# Mutating a Minibinder Against a Carboxymuconolactone Decarboxylase Family Protein

The target is a carboxymuconolactone decarboxylase family protein from Cytophagales.

Target sequence: MNPRIHPIQKPTNILSWLGFQFIKKELGKITMVAKVIYVRFPKIMMLVKKMLDIKASHSLPEQLILLIQTYVATLNGCQFCMDVAKLRADRKKLDQEKFRQLMVFENSSHYSHGEKAALAYVEEVTKQVSVNDETFGRLKKYWNDRQIIEITYATSVENFLNRMVKPLGIGSDNLCEIHNVS

Starting binder sequence: MSRRERARREALAYIDRLMRDAEEFAKELEEENGGGDDDDDDDDDEEYAREAEEFLAEMEKDLLREAERELRQ

Computed backbone of the complex, before any changes:
């Protein structure tokens, strides 16, 4: 699959070059995201780094953050985003069955009640933006106000990243094969 | 050497390599542009250089902070 905007292989300024190095450090290769987006508009890369740094300061279980990242990417059909999420989940040695069963999480025994409440919330935020009272009430049974804000932020960050990538036709970069993620 | 100390040394080594590579890239840019197309690239290049230095400083802080928190990973 070719991106809708031509990828640039050689950066033309030091900030774009640094963006290539940052992505290589984070993901193990200079990805199509860097060659299409960051090479032309490196300030977006600077913003994304700040957004991810803020997300990393969360107080939630790490597995929940990765489940949210994976689920949003799956709902939006962003293959690159799913590969990034799978790579990070593999690095943390997380329960692979939870990631396989995301589309049927409500009926799976692999998720806690709190995880199911969060995933139901994430689904409505992603698909509808609005969240009905039942879903929000369910969320409040398991997560305090600060955690709900953190869940909402993580969901919004991933939706932002998916919307930067998917519409531009940026597909898989074979990240999972390079890092031997099955 | 502790796991934290090793992680810190690896972060510092990475930053040193990155800075050397950045200088080499900047020299390559000057060699490619040394013929002198005069279209105001100098102003953009200086702004990019300042922003790159700022970004590098943030990367260094983050990598060192990550090394201090090795067990959280």
């Amino acid at each position: 699959m070719n991106p809708r905007i031509h990828p640039i292989q050689k950066p033309t300024n030091i900030l774009s070059w640094l963006g290539f190095q940052f992505i290589k450090k984070e993901l193990g290769k200079i990805t199509m995201v860097a060659k299409v987006i960051y090479v032309r508009f490196p300030k977006i890369m600077m913003l994304v780094k700040k957004m991810l740094d803020i997300k990393a300061s969360h107080s939630l279980p790490e597995q929940l953050i990765l489940l949210i990242q994976t689920y949003v990417a799956t709902l939006n059909g962003c293959q690159f985003c799913m590969d990034v999420a799978k790579l990070r989940a593999d690095r943390k040695k997380l329960d692979q069955e939870k990631f396989r069963q995301l589309m049927v999480f409500e009926n799976s025994s692999h998720y806690s009640h709190g995880e199911k409440a969060a995933l139901a919330y994430v689904e409505e935020v992603t698909k509808q933006v609005s969240v009905n009272d039942e879903t929000f009430g369910r969320l409040k049974k398991y997560w305090n106000d600060r955690q709900i804000i953190e869940i909402t932020y993580a969901t919004s960050v991933e939706n932002f990243l998916n919307r930067m990538v998917k519409p531009l036709g940026i597909g898989s970069d074979n990240l999972c094969e390079i890092h031997n993620v099955s | 050497m502790s796991r934290r100390e090793r992680a810190r040394r690896e972060a510092l080594a990475y930053i040193d390599r990155l800075m050397r590579d950045a200088e080499e890239f900047a020299k390559e840019l000057e060699e490619e542009n040394g013929g002198g197309d005069d279209d105001d690239d100098d102003d953009d290049d200086e702004e990019y250089a300042r922003e790159a230095e700022e970004f590098l400083a943030e990367m260094e802080k983050d990598l060192l902070r990550e090394a201090e928190r090795e067990l959280r990973q």

All structures and binding effects described here are computed predictions, not laboratory measurements.

## F25I

The first variant changes one residue in helix 1 of the binder. Phe25 packs against the target's Pro11, Asn13, Ile14 and Trp17, and the edit replaces its aromatic ring with the smaller, branched side chain of isoleucine.

The variant is predicted to bind worse than the starting design, which remains the running best. Ile25 still packs on Ile14 and Trp17 but no longer reaches Pro11 or Asn13. The likely reason is size: isoleucine is greasy enough for this patch but covers less of it.

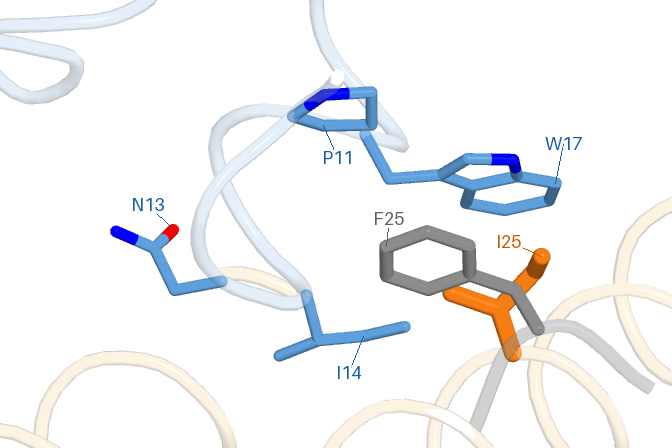
Close-up of F25I, with the old side chain in gray, the new one in orange and the target's Pro11, Asn13, Ile14 and Trp17 in blue. In every panel, a dashed line is a polar contact in that particular model; some don't hold up in repeat predictions, and the text doesn't count them.

## E58S

This edit is in helix 2, where the binder's Glu58 sits at the edge of the interface and makes only marginal contact with the target's Lys49. Serine is shorter and uncharged, but can still hydrogen bond.

Predicted affinity stays about the same, so the running best does not change. Ser58 forms a hydrogen bond to Lys49 in the model. One plausible reading is that this gain is offset by the loss of a negative charge near a lysine.

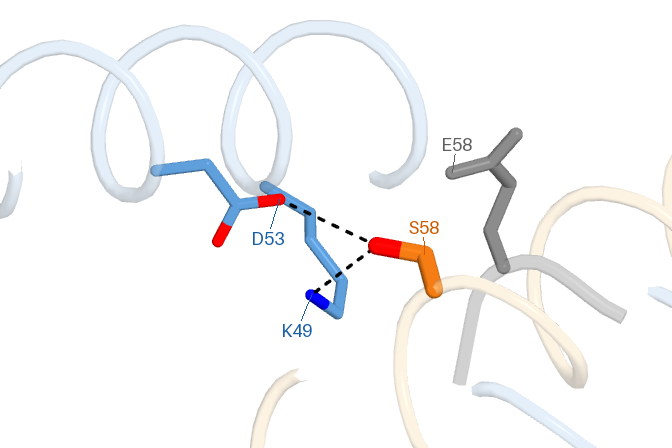
Close-up of E58S, with the target's Lys49 and Asp53.

## D21M, F25Q, E32W and R72I

Four edits arrive together. In helix 1, Asp21 packs on the target's Trp17, Phe25 covers Pro11, Asn13, Ile14 and Trp17, and Glu32 forms a salt bridge with Lys10. In helix 2, Arg72 has no steady contact with the target. The replacements are methionine, glutamine, tryptophan and isoleucine.

The modelled interface deteriorates severely, and the running best stands. The prediction no longer settles on a reliable binding pose, so there are no new contacts to interpret. F25Q puts a polar side chain where a greasy ring was packing, which may contribute, but the variant cannot separate the four effects.

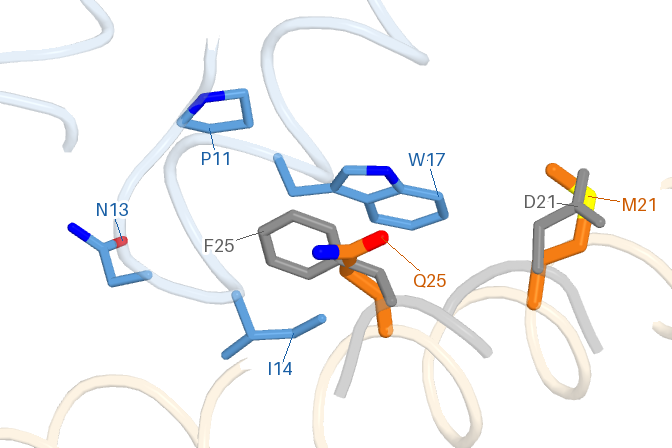
Close-up of F25Q and D21M, with the target's Pro11, Asn13, Ile14 and Trp17.

## E51L

In helix 2, the binder's Glu51 does two things: it packs on the target's Leu15 and forms a salt bridge with Lys43. Changing it to leucine keeps a side chain of moderate size but removes the charge.

This edit is predicted to improve binding, and the variant becomes the running best. Leu51 packs on Leu15, Lys43 and Met46, and nearby Tyr48 also comes to pack on Pro42. The salt bridge is gone, but the added nonpolar contact probably more than makes up for it. Because the edit stands alone, the gain can be assigned to it.

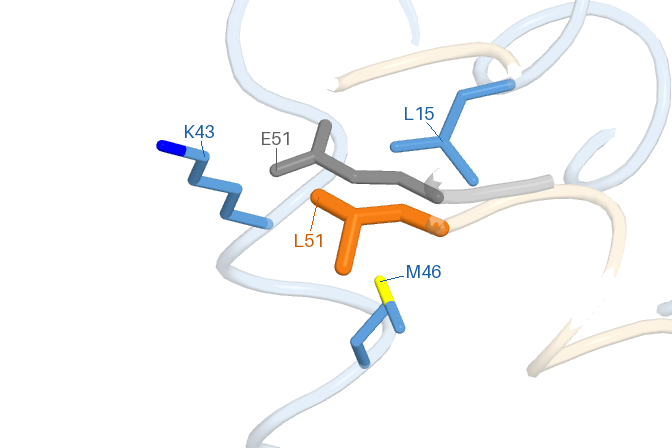
Close-up of E51L, with the target's Leu15, Lys43 and Met46.

## A52G, F55L, E58W and L63F

With Leu51 in place, the next variant makes four edits in helix 2. Ala52 packs on the target's Ile14 and Leu15. Phe55 packs on Leu18, Phe22, Met45, Met46 and Lys49. Glu58 lies near Lys49, and Leu63 near Lys25, each with only slight contact.

The combination is expected to hurt binding badly, and the E51L design remains the running best. No dependable pose emerges. Glycine tends to loosen helices, and leucine is smaller than the phenylalanine it replaces; either change could contribute, but neither is tested alone here.

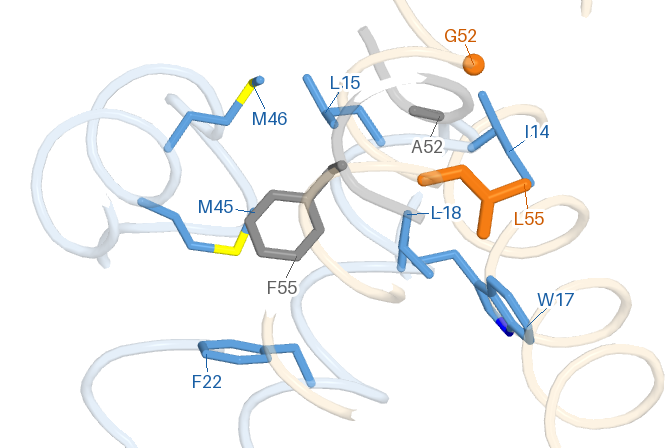
Close-up of F55L and A52G, with the variant laid onto the earlier design's pose and the target's Ile14, Leu15, Trp17, Leu18, Phe22, Met45 and Met46 shown.

## S2T, F25Y, E58S and D62S

These four edits are spread along the binder. Ser2, in a loop, has no steady target contact. Phe25 packs on the target's Pro11, Asn13, Ile14 and Trp17. Glu58 only grazes Lys49. Asp62 forms a salt bridge with Lys49 but also lies close to Asp53, which carries the same negative charge.

Predicted affinity increases, and this variant, which also carries Leu51, becomes the running best. Tyr25 packs on Lys10, Ile14 and Trp17, and its side chain hydrogen bonds to the backbone of Pro11. Ser58 hydrogen bonds to Lys49 through both its backbone and its side chain, and Ser62 also hydrogen bonds to Lys49. Thr2 still touches nothing steadily. Elsewhere, Glu54 gains packing on Met46, while Ala52 loses its contact with Ile14.

Relief of the repulsion between Asp62 and Asp53 may help, but the gain belongs to the group. E58S alone made little difference in the starting design.

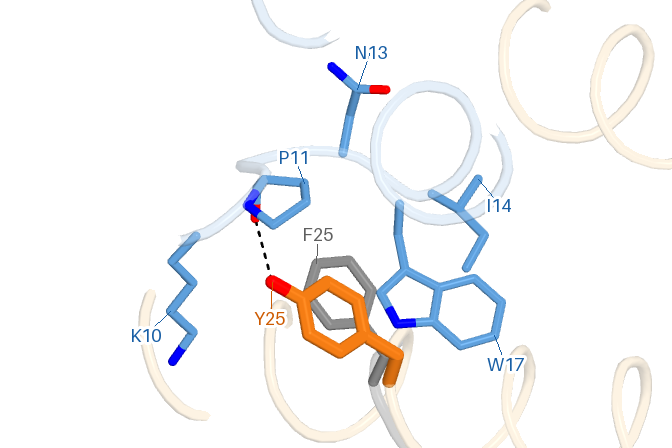
Close-up of F25Y, with the target's Lys10, Pro11, Asn13, Ile14 and Trp17.

## L18Q, Y25F, E32D and F55W

Three of these edits are in helix 1. Leu18 packs on the target's Trp17, Leu18 and Gln21; Tyr25 makes the contacts just described; and Glu32 holds its salt bridge with Lys10. The fourth, in helix 2, swaps Phe55 for a larger aromatic residue.

The variant is predicted to bind far worse, so the running best is kept. Here the pose survives, and the contacts can be read. Gln18 keeps only faint contact with its three former partners. Phe25 returns to packing on Pro11, Asn13, Ile14 and Trp17, without the hydrogen bond. Asp32, one carbon shorter than glutamate, loses Lys10. Trp55 touches the same residues as Phe55 did, while Met59 loses its packing on the target's Leu18.

The weakened greasy contact at binder position 18 is a likely contributor, though the four edits remain entangled.

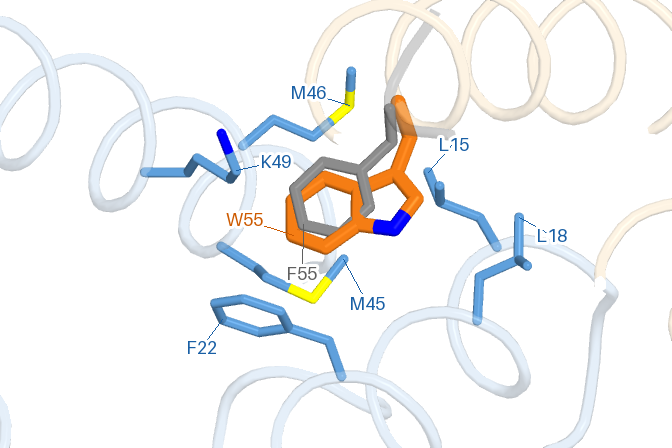
Close-up of F55W, with the target's Leu15, Leu18, Phe22, Met45, Met46 and Lys49.

## L29F

The binder's Leu29, in helix 1, packs on the target's Thr12 and Asn13. This single edit puts a bulkier aromatic side chain there.

It is predicted to impair binding, and the running best is unchanged. Phe29 packs on Thr12 alone. Tyr25 gains Asn13 and Ala52 gains Ile14, but Glu32 loses its salt bridge with Lys10. The larger ring probably fits less well here and disturbs its neighbours, at a cost the new contacts do not repay.

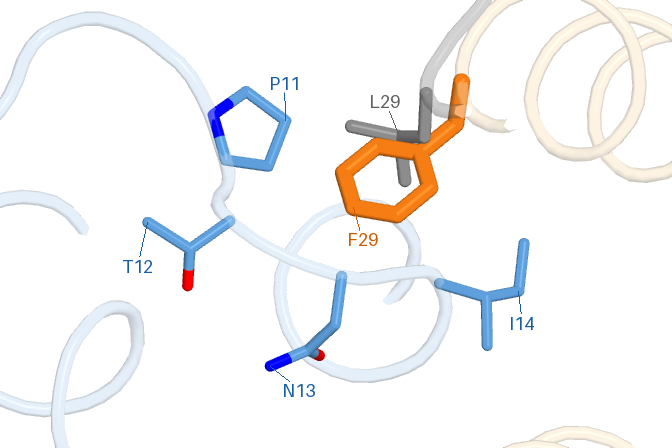
Close-up of L29F, with the target's Pro11, Thr12, Asn13 and Ile14.

## D37A

Asp37 belongs to the binder's loop and has no steady contact with the target. Alanine removes its negative charge and most of its side chain.

The predicted effect is close to nil, and the running best stays in place. Ala37 makes no steady contact either, which fits a position away from the interface.

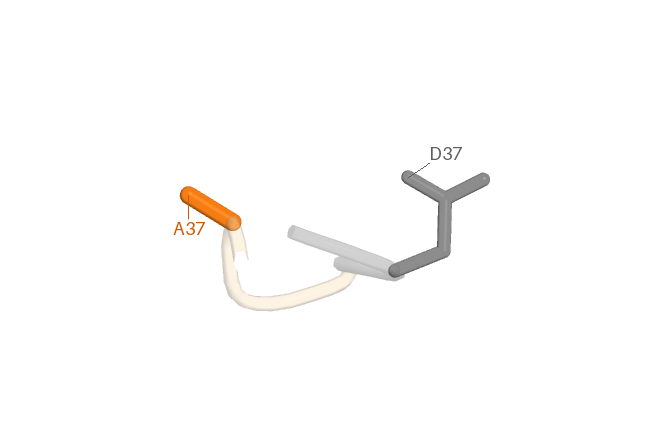
Close-up of D37A, with the old binder laid onto the new pose; no target residue is close enough to be drawn.

## M19A

Met19 is in helix 1, next to the interface residue Leu18, yet it has no steady target contact itself. The edit trims it to alanine.

Binding is predicted to hold at about the same level, and the running best does not move. Ala19 also leaves the target untouched, so the loss of bulk removes no interface packing.

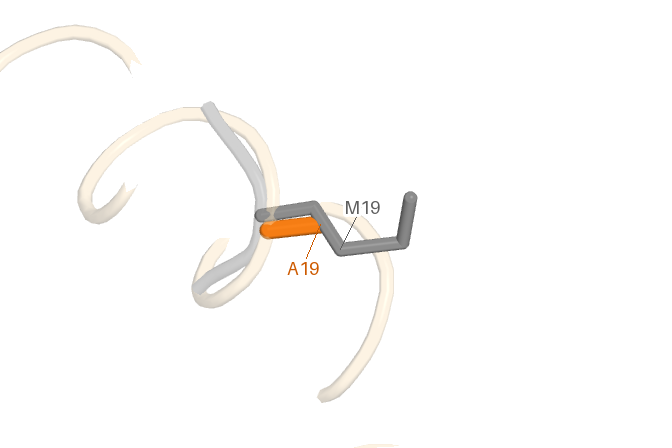
Close-up of M19A; no target residue is close enough to be drawn.

## L18Y

This edit tests binder position 18 by itself. Leu18 packs on the target's Trp17, Leu18 and Gln21, and tyrosine brings a larger, aromatic side chain with a polar hydroxyl.

The modelled interface deteriorates sharply, leaving the running best as it was. The model offers no trustworthy pose, so the new contacts are unknown. Tyrosine's extra bulk is a reasonable suspect.

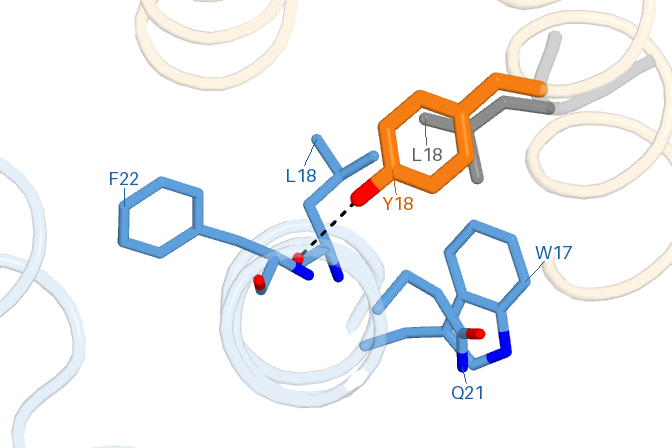
Close-up of L18Y, with the target's Trp17, Leu18, Gln21 and Phe22.

## L18I, L29I, L51G and M59G

Four nonpolar contact residues change at once. In helix 1, Leu18 packs on the target's Trp17, Leu18 and Gln21, and Leu29 on Thr12 and Asn13. In helix 2, Leu51 packs on Leu15, Lys43 and Met46, and Met59 on Leu18 and Phe22.

Predicted affinity decreases greatly, and the running best holds. Again the binding pose is unreliable. The two glycines remove entire side chains from the greasy contact surface, a probable cause, although the share of each edit is unknown.

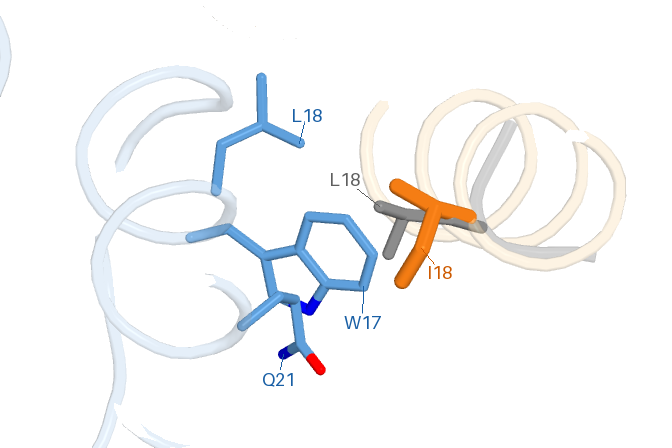
Close-up of L18I, with the target's Trp17, Leu18 and Gln21.

## D16E

Asp16 is in helix 1 and has no steady target contact. Glutamate keeps the negative charge on a slightly longer side chain.

The variant is predicted to bind about as well as the running best, which is retained. Glu16 makes no steady contact, consistent with a conservative change outside the interface.

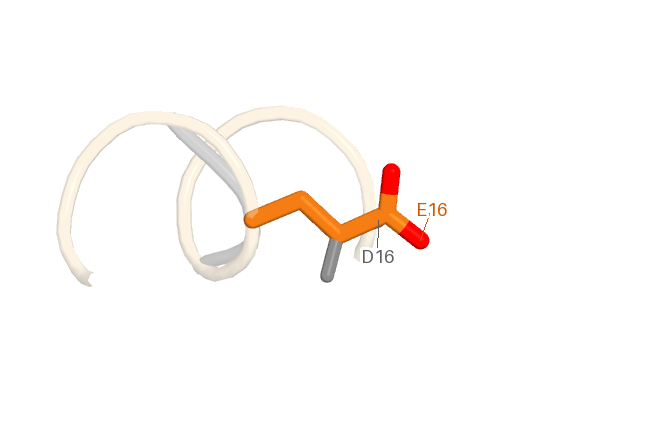
Close-up of D16E; no target residue is close enough to be drawn.

## D21L, A22Y, E54Q and M59R

In helix 1, Asp21 and Ala22 both pack on the target's Trp17. In helix 2, Glu54 packs on Met46 and forms a salt bridge with Lys50, while Met59 packs on Leu18 and Phe22. All four change together.

The set is expected to hurt binding heavily, and the running best is not replaced. No pose can be relied on. M59R would place a positive charge where methionine meets nonpolar residues, which may matter, but the result cannot be pinned on any one edit.

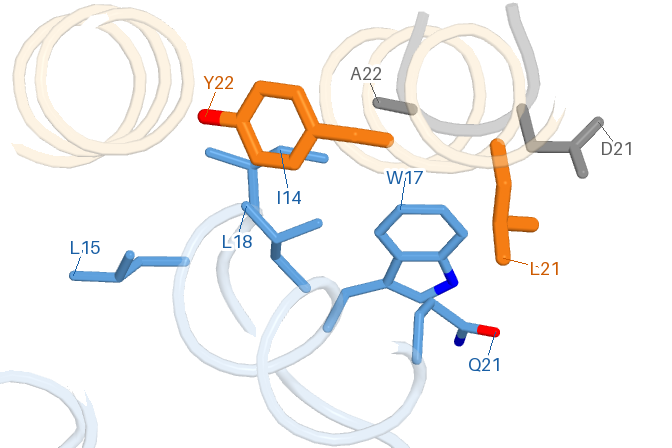
Close-up of A22Y and D21L, with the variant laid onto the earlier design's pose and the target's Ile14, Leu15, Trp17, Leu18 and Gln21 shown.

## A13Q

Ala13, in helix 1, has no steady contact with the target. Glutamine is longer and polar.

No meaningful change in binding is predicted, and the running best stands. Gln13 still finds no steady partner on the target, so its added length appears to bring neither benefit nor harm.

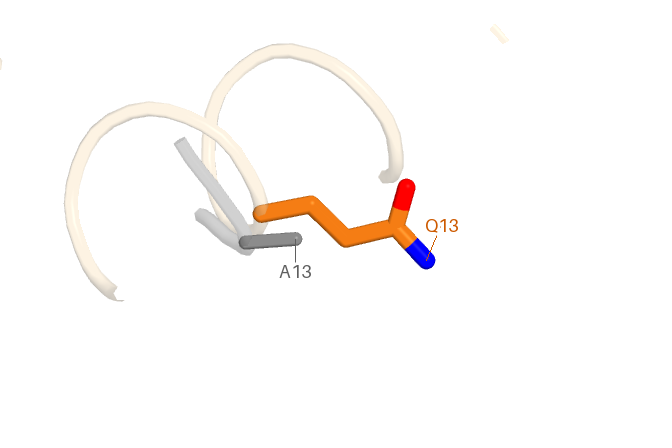
Close-up of A13Q; no target residue is close enough to be drawn.

## Y25H

The binder's Tyr25 packs on the target's Lys10, Ile14 and Trp17 and hydrogen bonds to the backbone of Pro11. Histidine is also aromatic, but smaller and more polar.

This variant is predicted to bind worse, so the running best remains. His25 packs only on Ile14 and Trp17, losing Lys10 and the hydrogen bond. Ala52 gains Ile14 and Ser58 gains a hydrogen bond to Asp53, but these apparently do not compensate for the smaller ring's lost contacts.

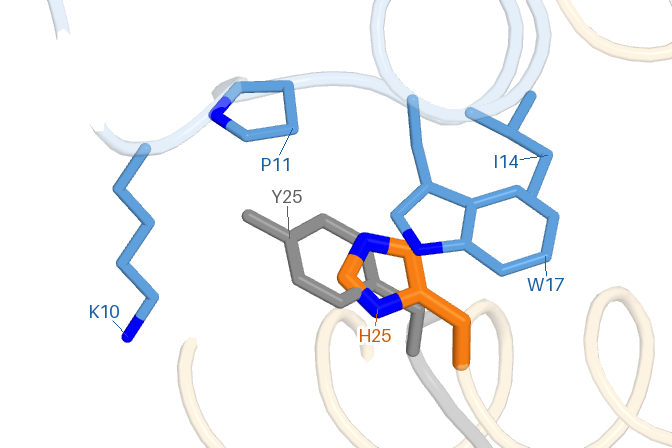
Close-up of Y25H, with the target's Lys10, Pro11, Ile14 and Trp17.

## The final design

The overall best is the design carrying S2T, F25Y, E51L, E58S and D62S. It is predicted to bind far better than the starting design, with a confidently modelled interface.

Final binder sequence: MTRRERARREALAYIDRLMRDAEEYAKELEEENGGGDDDDDDDDDEEYARLAEEFLASMEKSLLREAERELRQ

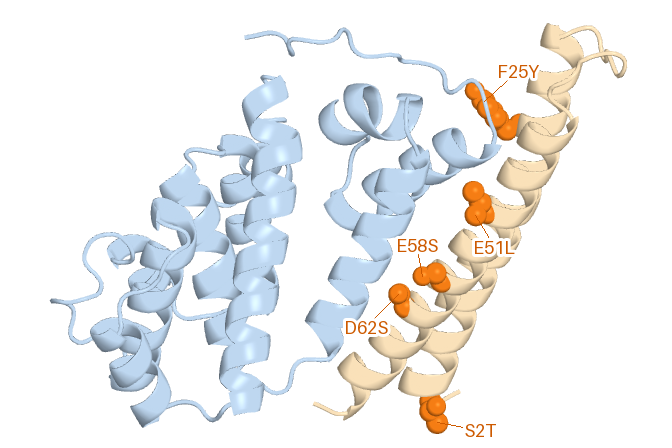
The whole final complex, with the target in pale blue, the binder in pale orange and the side chains that differ from the start as orange spheres.

## What this target wants from a binder

The predictions favor a greasy core flanked by well-placed polar contacts. In helix 1, position 25 favors a large aromatic side chain over the target's Ile14 and Trp17: isoleucine and histidine each do worse alone. Tyrosine adds a hydrogen bond, but its advantage over phenylalanine is never isolated. Position 18 favors leucine. Tyrosine alone is strongly unfavorable there, while glutamine and isoleucine appear only in failed groups. Position 29 favors leucine over phenylalanine.

In helix 2, leucine at position 51 has the clearest support, reaching Leu15, Lys43 and Met46. Phe55 and Met59 cover the greasy surface around the target's Leu18 and Phe22; their replacements fail only in company, so keeping them is prudent rather than proven.

The target's lysines suit acidic partners, as modelled for Glu32 with Lys10, Glu47 with Lys43 and Glu54 with Lys50. Yet a salt bridge is not always the best use of a position, as E51L shows. Near Lys49 and Asp53, serines at positions 58 and 62 fit the best design, though their separate value there is unresolved.

The predictions advise against shrinking the aromatic contact at position 25, adding bulk at positions 18 or 29, and changing several contact residues at once. Positions 13, 16, 19 and 37, away from the target, tolerate the single edits tried but offer no predicted gain.